A minibinder for a CBS domain-containing protein

The starting design was a helical minibinder of 73 residues, modelled against a CBS domain-containing protein. All structures and binding effects described here were predicted by computation, and none was measured in an experiment.

Target sequence: MSSGKLVKDVMLGIFEYPHIPYWFTVEQAIKVVKASFIQTQKHTDPITILVFDEKYNLLGTVTIKDILKGIEPSFLKPPQKAQVPEEEQIGLAIVWDSLFTKESKKLAQRQISEIMVPAKYFVEPLDPVTKAAYLMIHHDLPVLPVIEDKKKFVGIVRIAEVFDAICEEIIKG

Starting binder: SEEEMRRFLEALPQIVELLKGYKPEDRERILAELRHHGPGEKLAILVETALDEGKREDAIRVLRMLIYYFNSQ

Predicted starting complex, target first:
Amino acid sequence: MSSGKLVKDVMLGIFEYPHIPYWFTVEQAIKVVKASFIQTQKHTDPITILVFDEKYNLLGTVTIKDILKGIEPSFLKPPQKAQVPEEEQIGLAIVWDSLFTKESKKLAQRQISEIMVPAKYFVEPLDPVTKAAYLMIHHDLPVLPVIEDKKKFVGIVRIAEVFDAICEEIIKG
Amino acid sequence: SEEEMRRFLEALPQIVELLKGYKPEDRERILAELRHHGPGEKLAILVETALDEGKREDAIRVLRMLIYYFNSQ
């Protein structure tokens, strides 16, 4: 009945990903991401940064998309309740080559915790991989922290390893 | 591996001491020592970034927090 893989069987260690504390700036996070690309010479895997506090609790995660959203100038963000006239859209097109300006540099001085996706959901090492799949699907999460004994951050599980574990059972018969 | 992780954790206090007395000529030595251990590879990126910005205290603080975290288990 419960012969499926456990989270501990597919999780990665906490040192497999870059770590930064919450008080690092977005600019520092950008530098960590770029240094990771240069050092690994791999550009196919999205880099996720783990954000932690003074007691090494996982607070959240930051993807490259989260960083871009965090430094996006306010004039590029759609109005929440108003339609943008076509004339303003044409004006925006004129400035494409000057996007991500001085405002983006100022926004990059904020703490990384202001742009991170908070770690609201977690799994435990002895949880079945299917629980990780459920949480990832229903909350649109590419990774989940693995917490032991309700407080000890011991690793992460990625959607790729969850997919492999679950779908191997399907194709095996 | 468990043995690799233990060796890495045992090396951290020495690296902290090098950072506390940091001089620019120590940069490559510190980074090489971190990278020597498998678990230290990603951490070396953080330390390198902090050193390049003149913020070695951030690197020291992170390493101390790691030492405390793993010693308290």
């Amino acid at each position: 009945m419960s012969s499926g893989k456990l989270v501990k069987d597919v999780m990665l260690g906490i040192f497999e990903y870059p770590h930064i504390p919450y008080w690092f700036t977005v600019e520092q996070a950008i530098k960590v991401v770029k240094a990771s690309f240069i050092q690994t010479q791999k550009h196919t895997d999205p880099i996720t940064i783990l954000v932690f506090d003074e007691k090494y609790n996982l607070l959240g995660t930051v993807t490259i998309k989260d960083i871009l959203k965090g430094i996006e100038p306010s004039f590029l963000k759609p109005p929440q309740k108003a339609q943008v006239p076509e004339e303003e859209q044409i004006g925006l097109a004129i400035v494409w080559d000057s996007l991500f300006t001085k405002e983006s540099k100022k926004l990059a001085q904020r703490q990384i915790s202001e742009i991170m996706v908070p770690a609201k959901y977690f799994v435990e090492p002895l949880d079945p991989v299917t629980k990780a799949a459920y949480l990832m699907i229903h909350h649109d999460l590419p990774v989940l922290p693995v917490i032991e004994d309700k407080k000890k951050f011991v690793g992460i599980v990625r959607i790729a390893e969850v997919f492999d574990a679950i779908c191997e059972e399907i194709i095996k018969g | 591996s468990e043995e690799e992780m233990r060796r890495f954790l045992e090396a951290l206090p020495q690296i902290v001491e090098l950072l506390k007395g940091y001089k620019p000529e120590d940069r490559e030595r510190i980074l090489a020592e971190l990278r020597h251990h498998g678990p230290g590879e990603k951490l070396a990126i953080l330390v390198e970034t902090a050193l390049d910005e003149g913020k070695r205290e951030d690197a020291i603080r992170v390493l101390r927090m790691l030492i405390y975290y793993f010693n308290s288990q």

The binder sat mainly on its third and fourth helices. Along helix 3, I45, L46 and T49 lay across a surface that included target I20, F24 and V32, while binder E53 formed a salt bridge with target K31. On helix 4, D58 and R61 met target W23, and R61 also paired with target E54. Several binder side chains, among them M5, P39, L66 and F70, gathered around target F15. Each round made one mutation in the current lead, meaning the best design so far.

Round 1. L46→R, in helix 3, was predicted to diminish binding sharply. The leucine had rested against target I20 and F24, and with arginine the binder could not be placed reliably. A long, charged side chain was probably a poor partner for those nonpolar residues. The starting design remained the current lead.

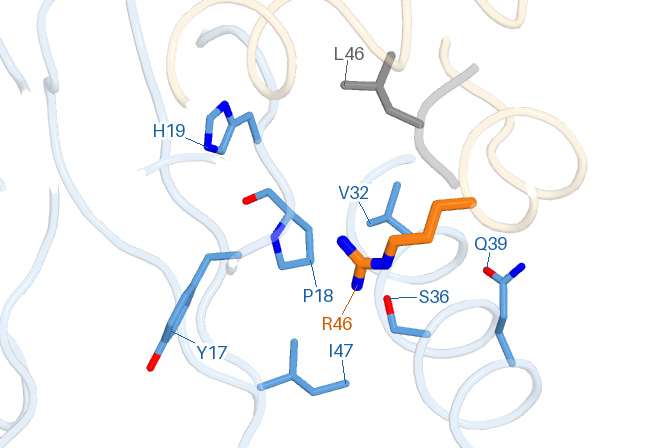
L46→R laid onto the earlier design's pose, with the old side chain gray, the new one orange, and target residues including H19, V32 and S36 blue. Dashes in these pictures mark polar contacts in a single prediction; the text goes by what most predictions agree on, which may be fewer bonds.

Round 2. A50→L, one turn further along, gave a large predicted boost to binding and was carried forward. Alanine had made no lasting contact, whereas leucine reached target F24, plausibly covering more of its hydrophobic ring. Binder L46 also gained target V32, and binder T49 and E53 gained target Q28, although binder F8, K42 and I45 lost touch with target F15, P18 and S36, respectively.

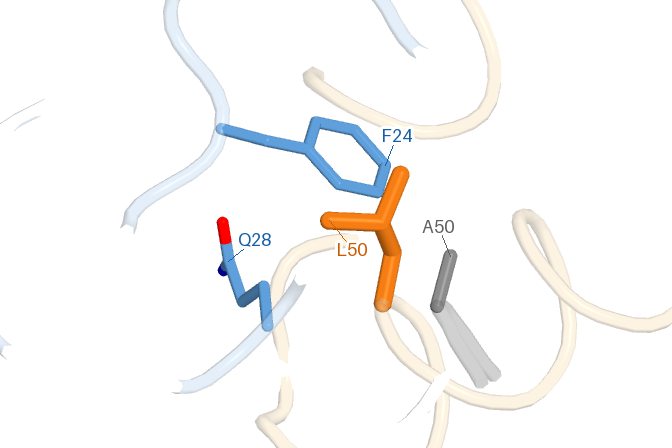
A50→L beside target F24 and Q28.

Round 3. L46→M left predicted binding essentially unchanged. Methionine kept the leucine's contacts with target I20 and F24 and traded target V32 for H19. One flexible, nonpolar side chain apparently stood in for another, and the current lead kept its leucine.

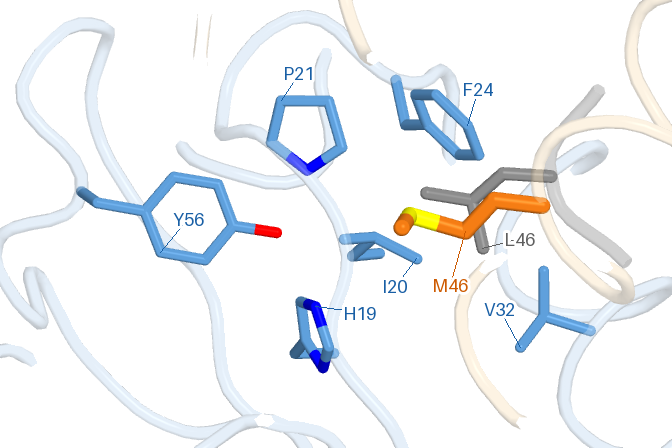
L46→M among target H19, I20, F24 and V32.

Round 4. With D58→V, in helix 4, computed binding was greatly diminished. The aspartate had leaned on target W23, and the variant had no dependable binding arrangement. Valine might seem a natural neighbour for tryptophan, but its branched shape or the loss of a polar group may have unsettled this spot.

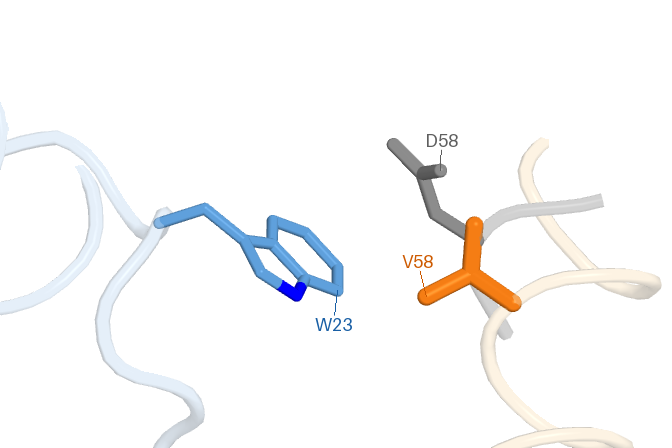
D58→V next to target W23.

Round 5. E53→H, in helix 3, was expected to diminish binding severely. The glutamate had lain against target Q28, hydrogen-bonded to it and formed a salt bridge with target K31. The histidine variant's position was uncertain, but losing the negative charge opposite that lysine was a likely cost.

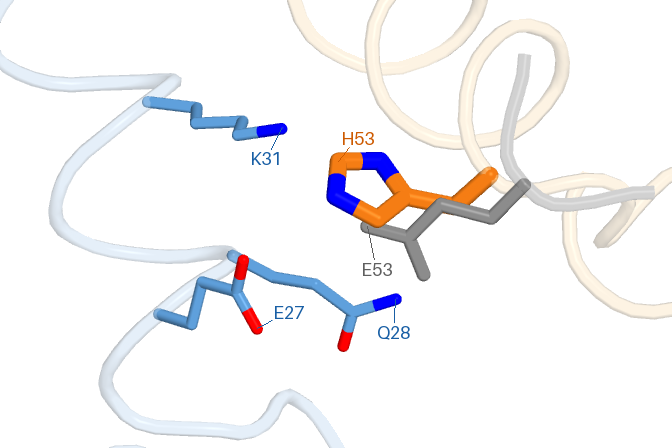
E53→H with target E27, Q28 and K31.

Round 6. L50→F strongly diminished predicted binding. Leucine had fitted against target F24, while the phenylalanine variant found no convincing fit. Aromatic rings can pack well together, so the result suggested that this site lacked the room or the angle for a rigid ring. Leucine stayed.

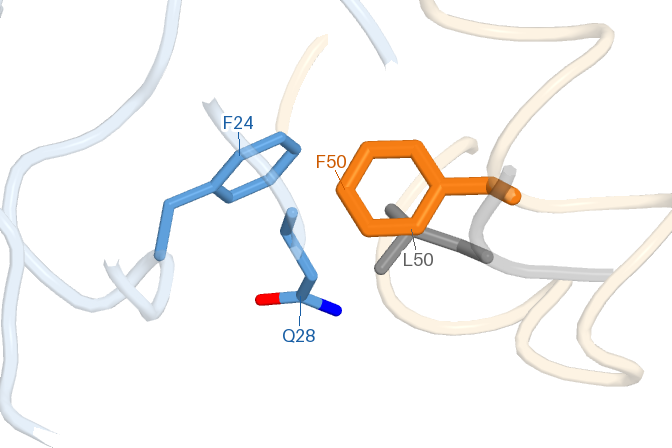
L50→F near target F24 and Q28.

Round 7. Shortening an acidic side chain in helix 3, E41→D, made no appreciable difference to modelled binding. Glutamate had hydrogen-bonded to target Q39, which aspartate only grazed. That bond seemed to contribute little, and the mutation was not kept.

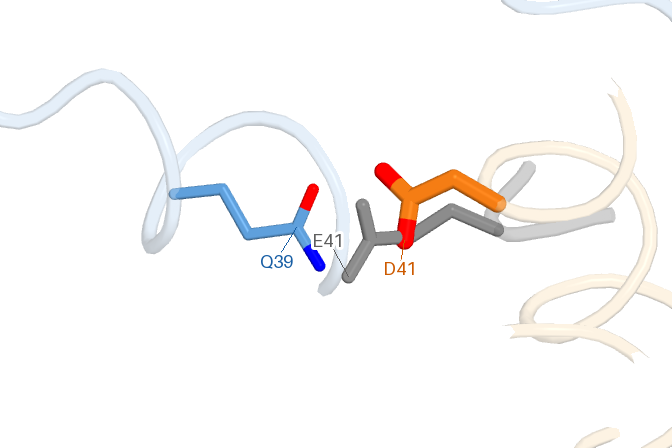
E41→D alongside target Q39.

Round 8. Q73→W, at the binder's tail end, was predicted to diminish binding. Glutamine had only brushed target K152, whereas tryptophan lay against both K152 and V154. Elsewhere, binder F8 regained target F15, and binder Y68 lost target K55. These contacts did not clearly explain the decline, and the current lead kept its glutamine.

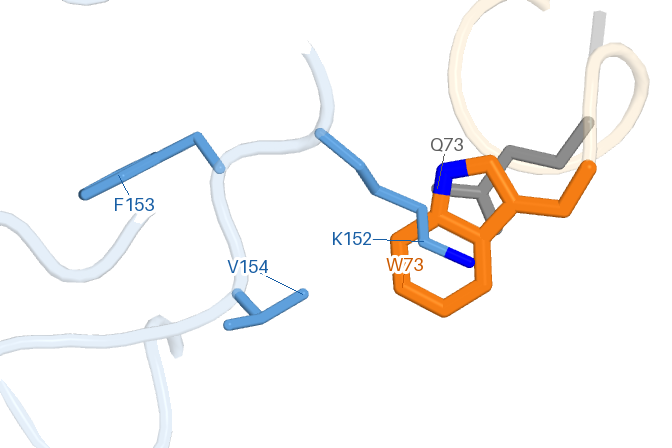
Q73→W with target K152, F153 and V154.

Round 9. Modelled binding was much diminished by R61→S, in helix 4. Arginine had done two jobs, lying against target W23 and forming a salt bridge with target E54. Serine has neither the reach nor the charge to replace it, which may be why no trustworthy complex emerged.

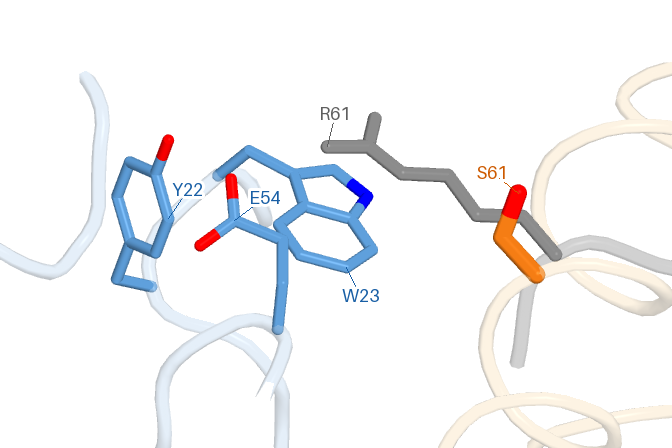
R61→S near target Y22, W23 and E54.

Round 10. L46→K was predicted to diminish binding by a wide margin. Leucine had touched target I20, F24 and V32, and the lysine variant could not be positioned with any certainty. Together with the arginine result, this pointed to a penalty for putting positive charge on that nonpolar patch.

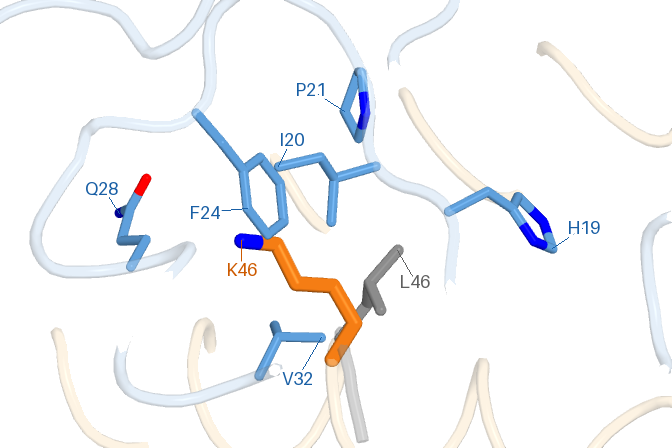
L46→K overlaid on the earlier design's pose, with target I20, F24 and V32.

Round 11. E53→D diminished computed binding substantially. The shorter aspartate kept the salt bridge to target K31 but gave up both the hydrogen bond and the packing with target Q28. Binder F8 also picked up target F15, while binder Y68 lost target K55. Negative charge alone appeared insufficient, and glutamate's extra reach probably mattered.

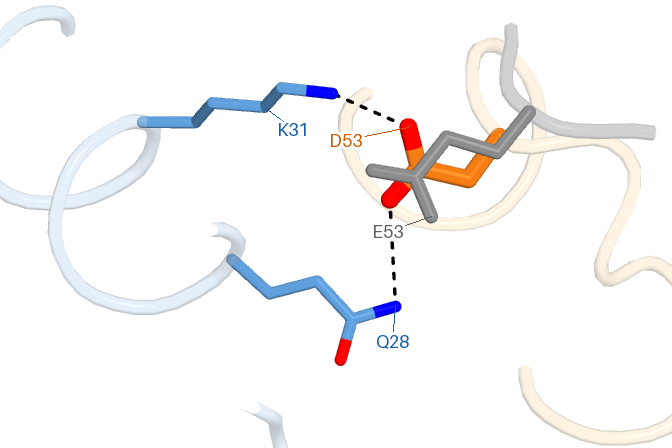
E53→D beside target Q28 and K31.

Round 12. After L46→S, predicted binding stayed about level. Serine lost target I20 and V32 but still touched F24 and added a hydrogen bond to the backbone of target H19. Binder I45 and V62 also gained target S36 and P21, respectively. These gains may have offset the lost packing, so a large hydrophobic residue did not seem essential here. The current lead was unchanged.

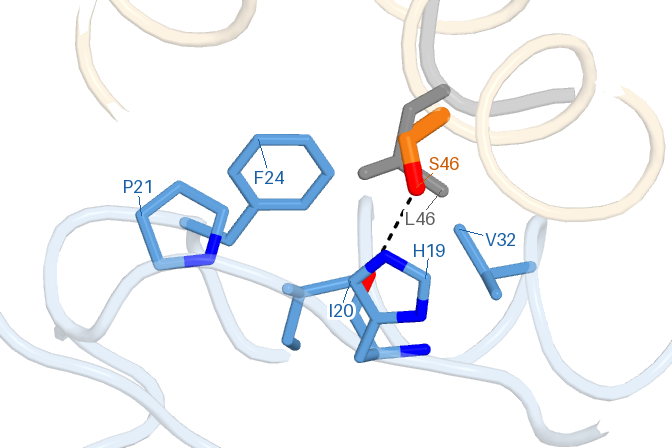
L46→S among target H19, I20, P21 and F24.

Round 13. T49→L, in helix 3, was expected to diminish binding heavily. Threonine had sat against target Q28 and K31, and no well-defined complex was found with leucine. The bulkier side chain may have crowded those two polar residues, which were also the partners of binder E53.

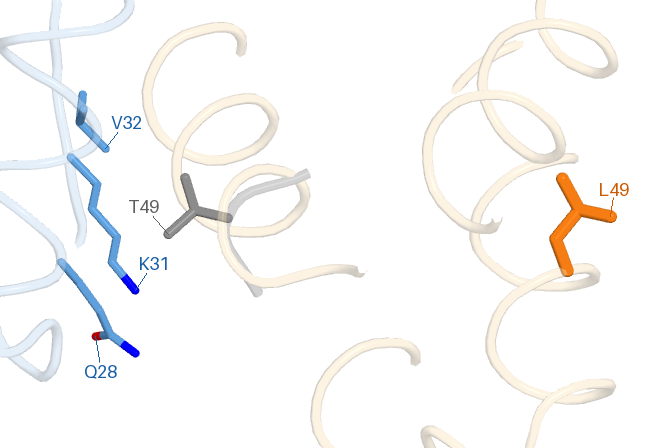
T49→L placed on the earlier design's pose, with target Q28, K31 and V32.

Round 14. E53→P greatly diminished predicted binding. Proline could not supply the glutamate's hydrogen bond to target Q28 or its salt bridge to target K31, and the binder's placement became uncertain. Lacking a backbone amide hydrogen, proline may also have disturbed helix 3.

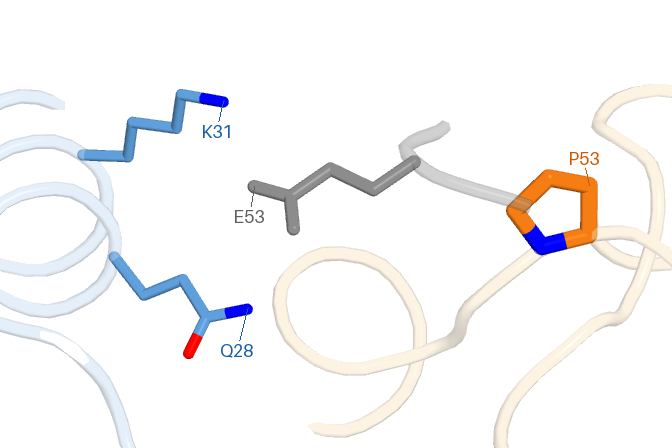
E53→P superimposed on the earlier design's pose, near target Q28 and K31.

Round 15. F70→I, in helix 4, was predicted to boost binding, and this variant became the current lead. Phenylalanine had touched target F15, yet isoleucine had no consistent target contact. Instead, binder Y69 reached F15 and binder I45 regained target S36. The benefit was probably indirect, perhaps because removing a ring let its neighbour settle closer.

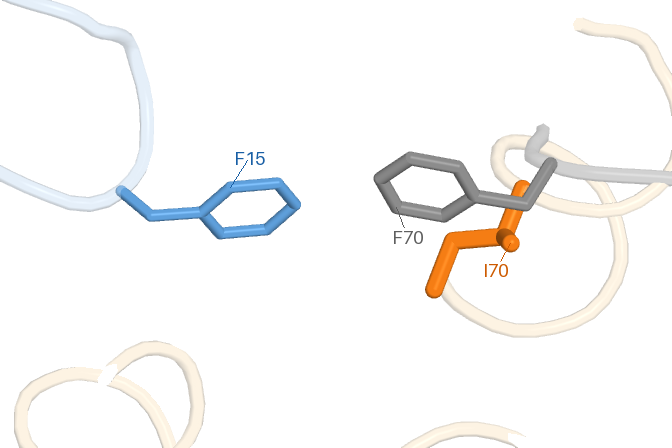
F70→I next to target F15.

Round 16. L66→A, one turn earlier in helix 4, boosted modelled binding and was kept. Alanine still touched target F15, as leucine had. Binder I70 now reached F15 too, and binder K42 gained target E16 and Y17. Trimming the side chain may have allowed a closer fit around the target's ring.

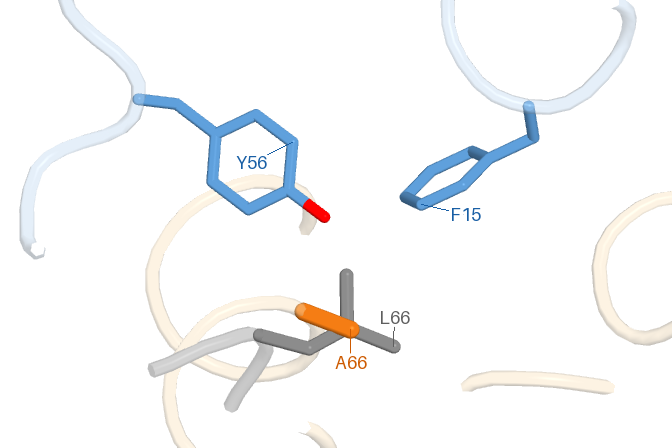
L66→A with target F15 and Y56.

The best design overall carried A50→L, F70→I and L66→A. Together they were predicted to boost binding greatly over the start, and the interface was modelled with confidence.

Final binder: SEEEMRRFLEALPQIVELLKGYKPEDRERILAELRHHGPGEKLAILVETLLDEGKREDAIRVLRMAIYYINSQ

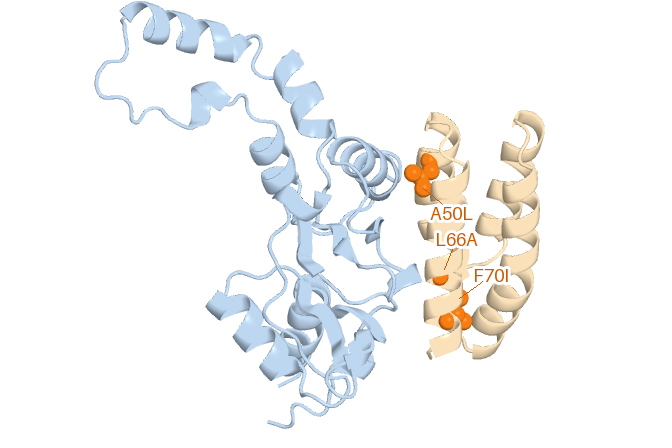
The whole final complex, with the target pale blue, the binder pale orange and the side chains that differ from the start as orange spheres.

On helix 3, the predictions favored a medium-sized hydrophobic side chain at binder position 50, where leucine suited target F24 far better than alanine or phenylalanine. Binder position 46 accepted uncharged leucine, methionine or serine, but not lysine or arginine. Facing target Q28 and K31, threonine was preferred to leucine at binder position 49, and glutamate, long enough to engage both, was preferred to aspartate, histidine or proline at 53.

On helix 4, the predictions favored keeping binder D58 and R61 against target W23, with the arginine paired to target E54. Replacing them with valine and serine, respectively, was costly. Around target F15, smaller nonpolar side chains did better, with alanine at binder position 66 and isoleucine at 70 sharing the ring with Y69. A bulky tryptophan at the binder's tail was best avoided. Overall, the models favored a binder that kept its charged anchors, covered target F24 with a leucine and left room for target F15.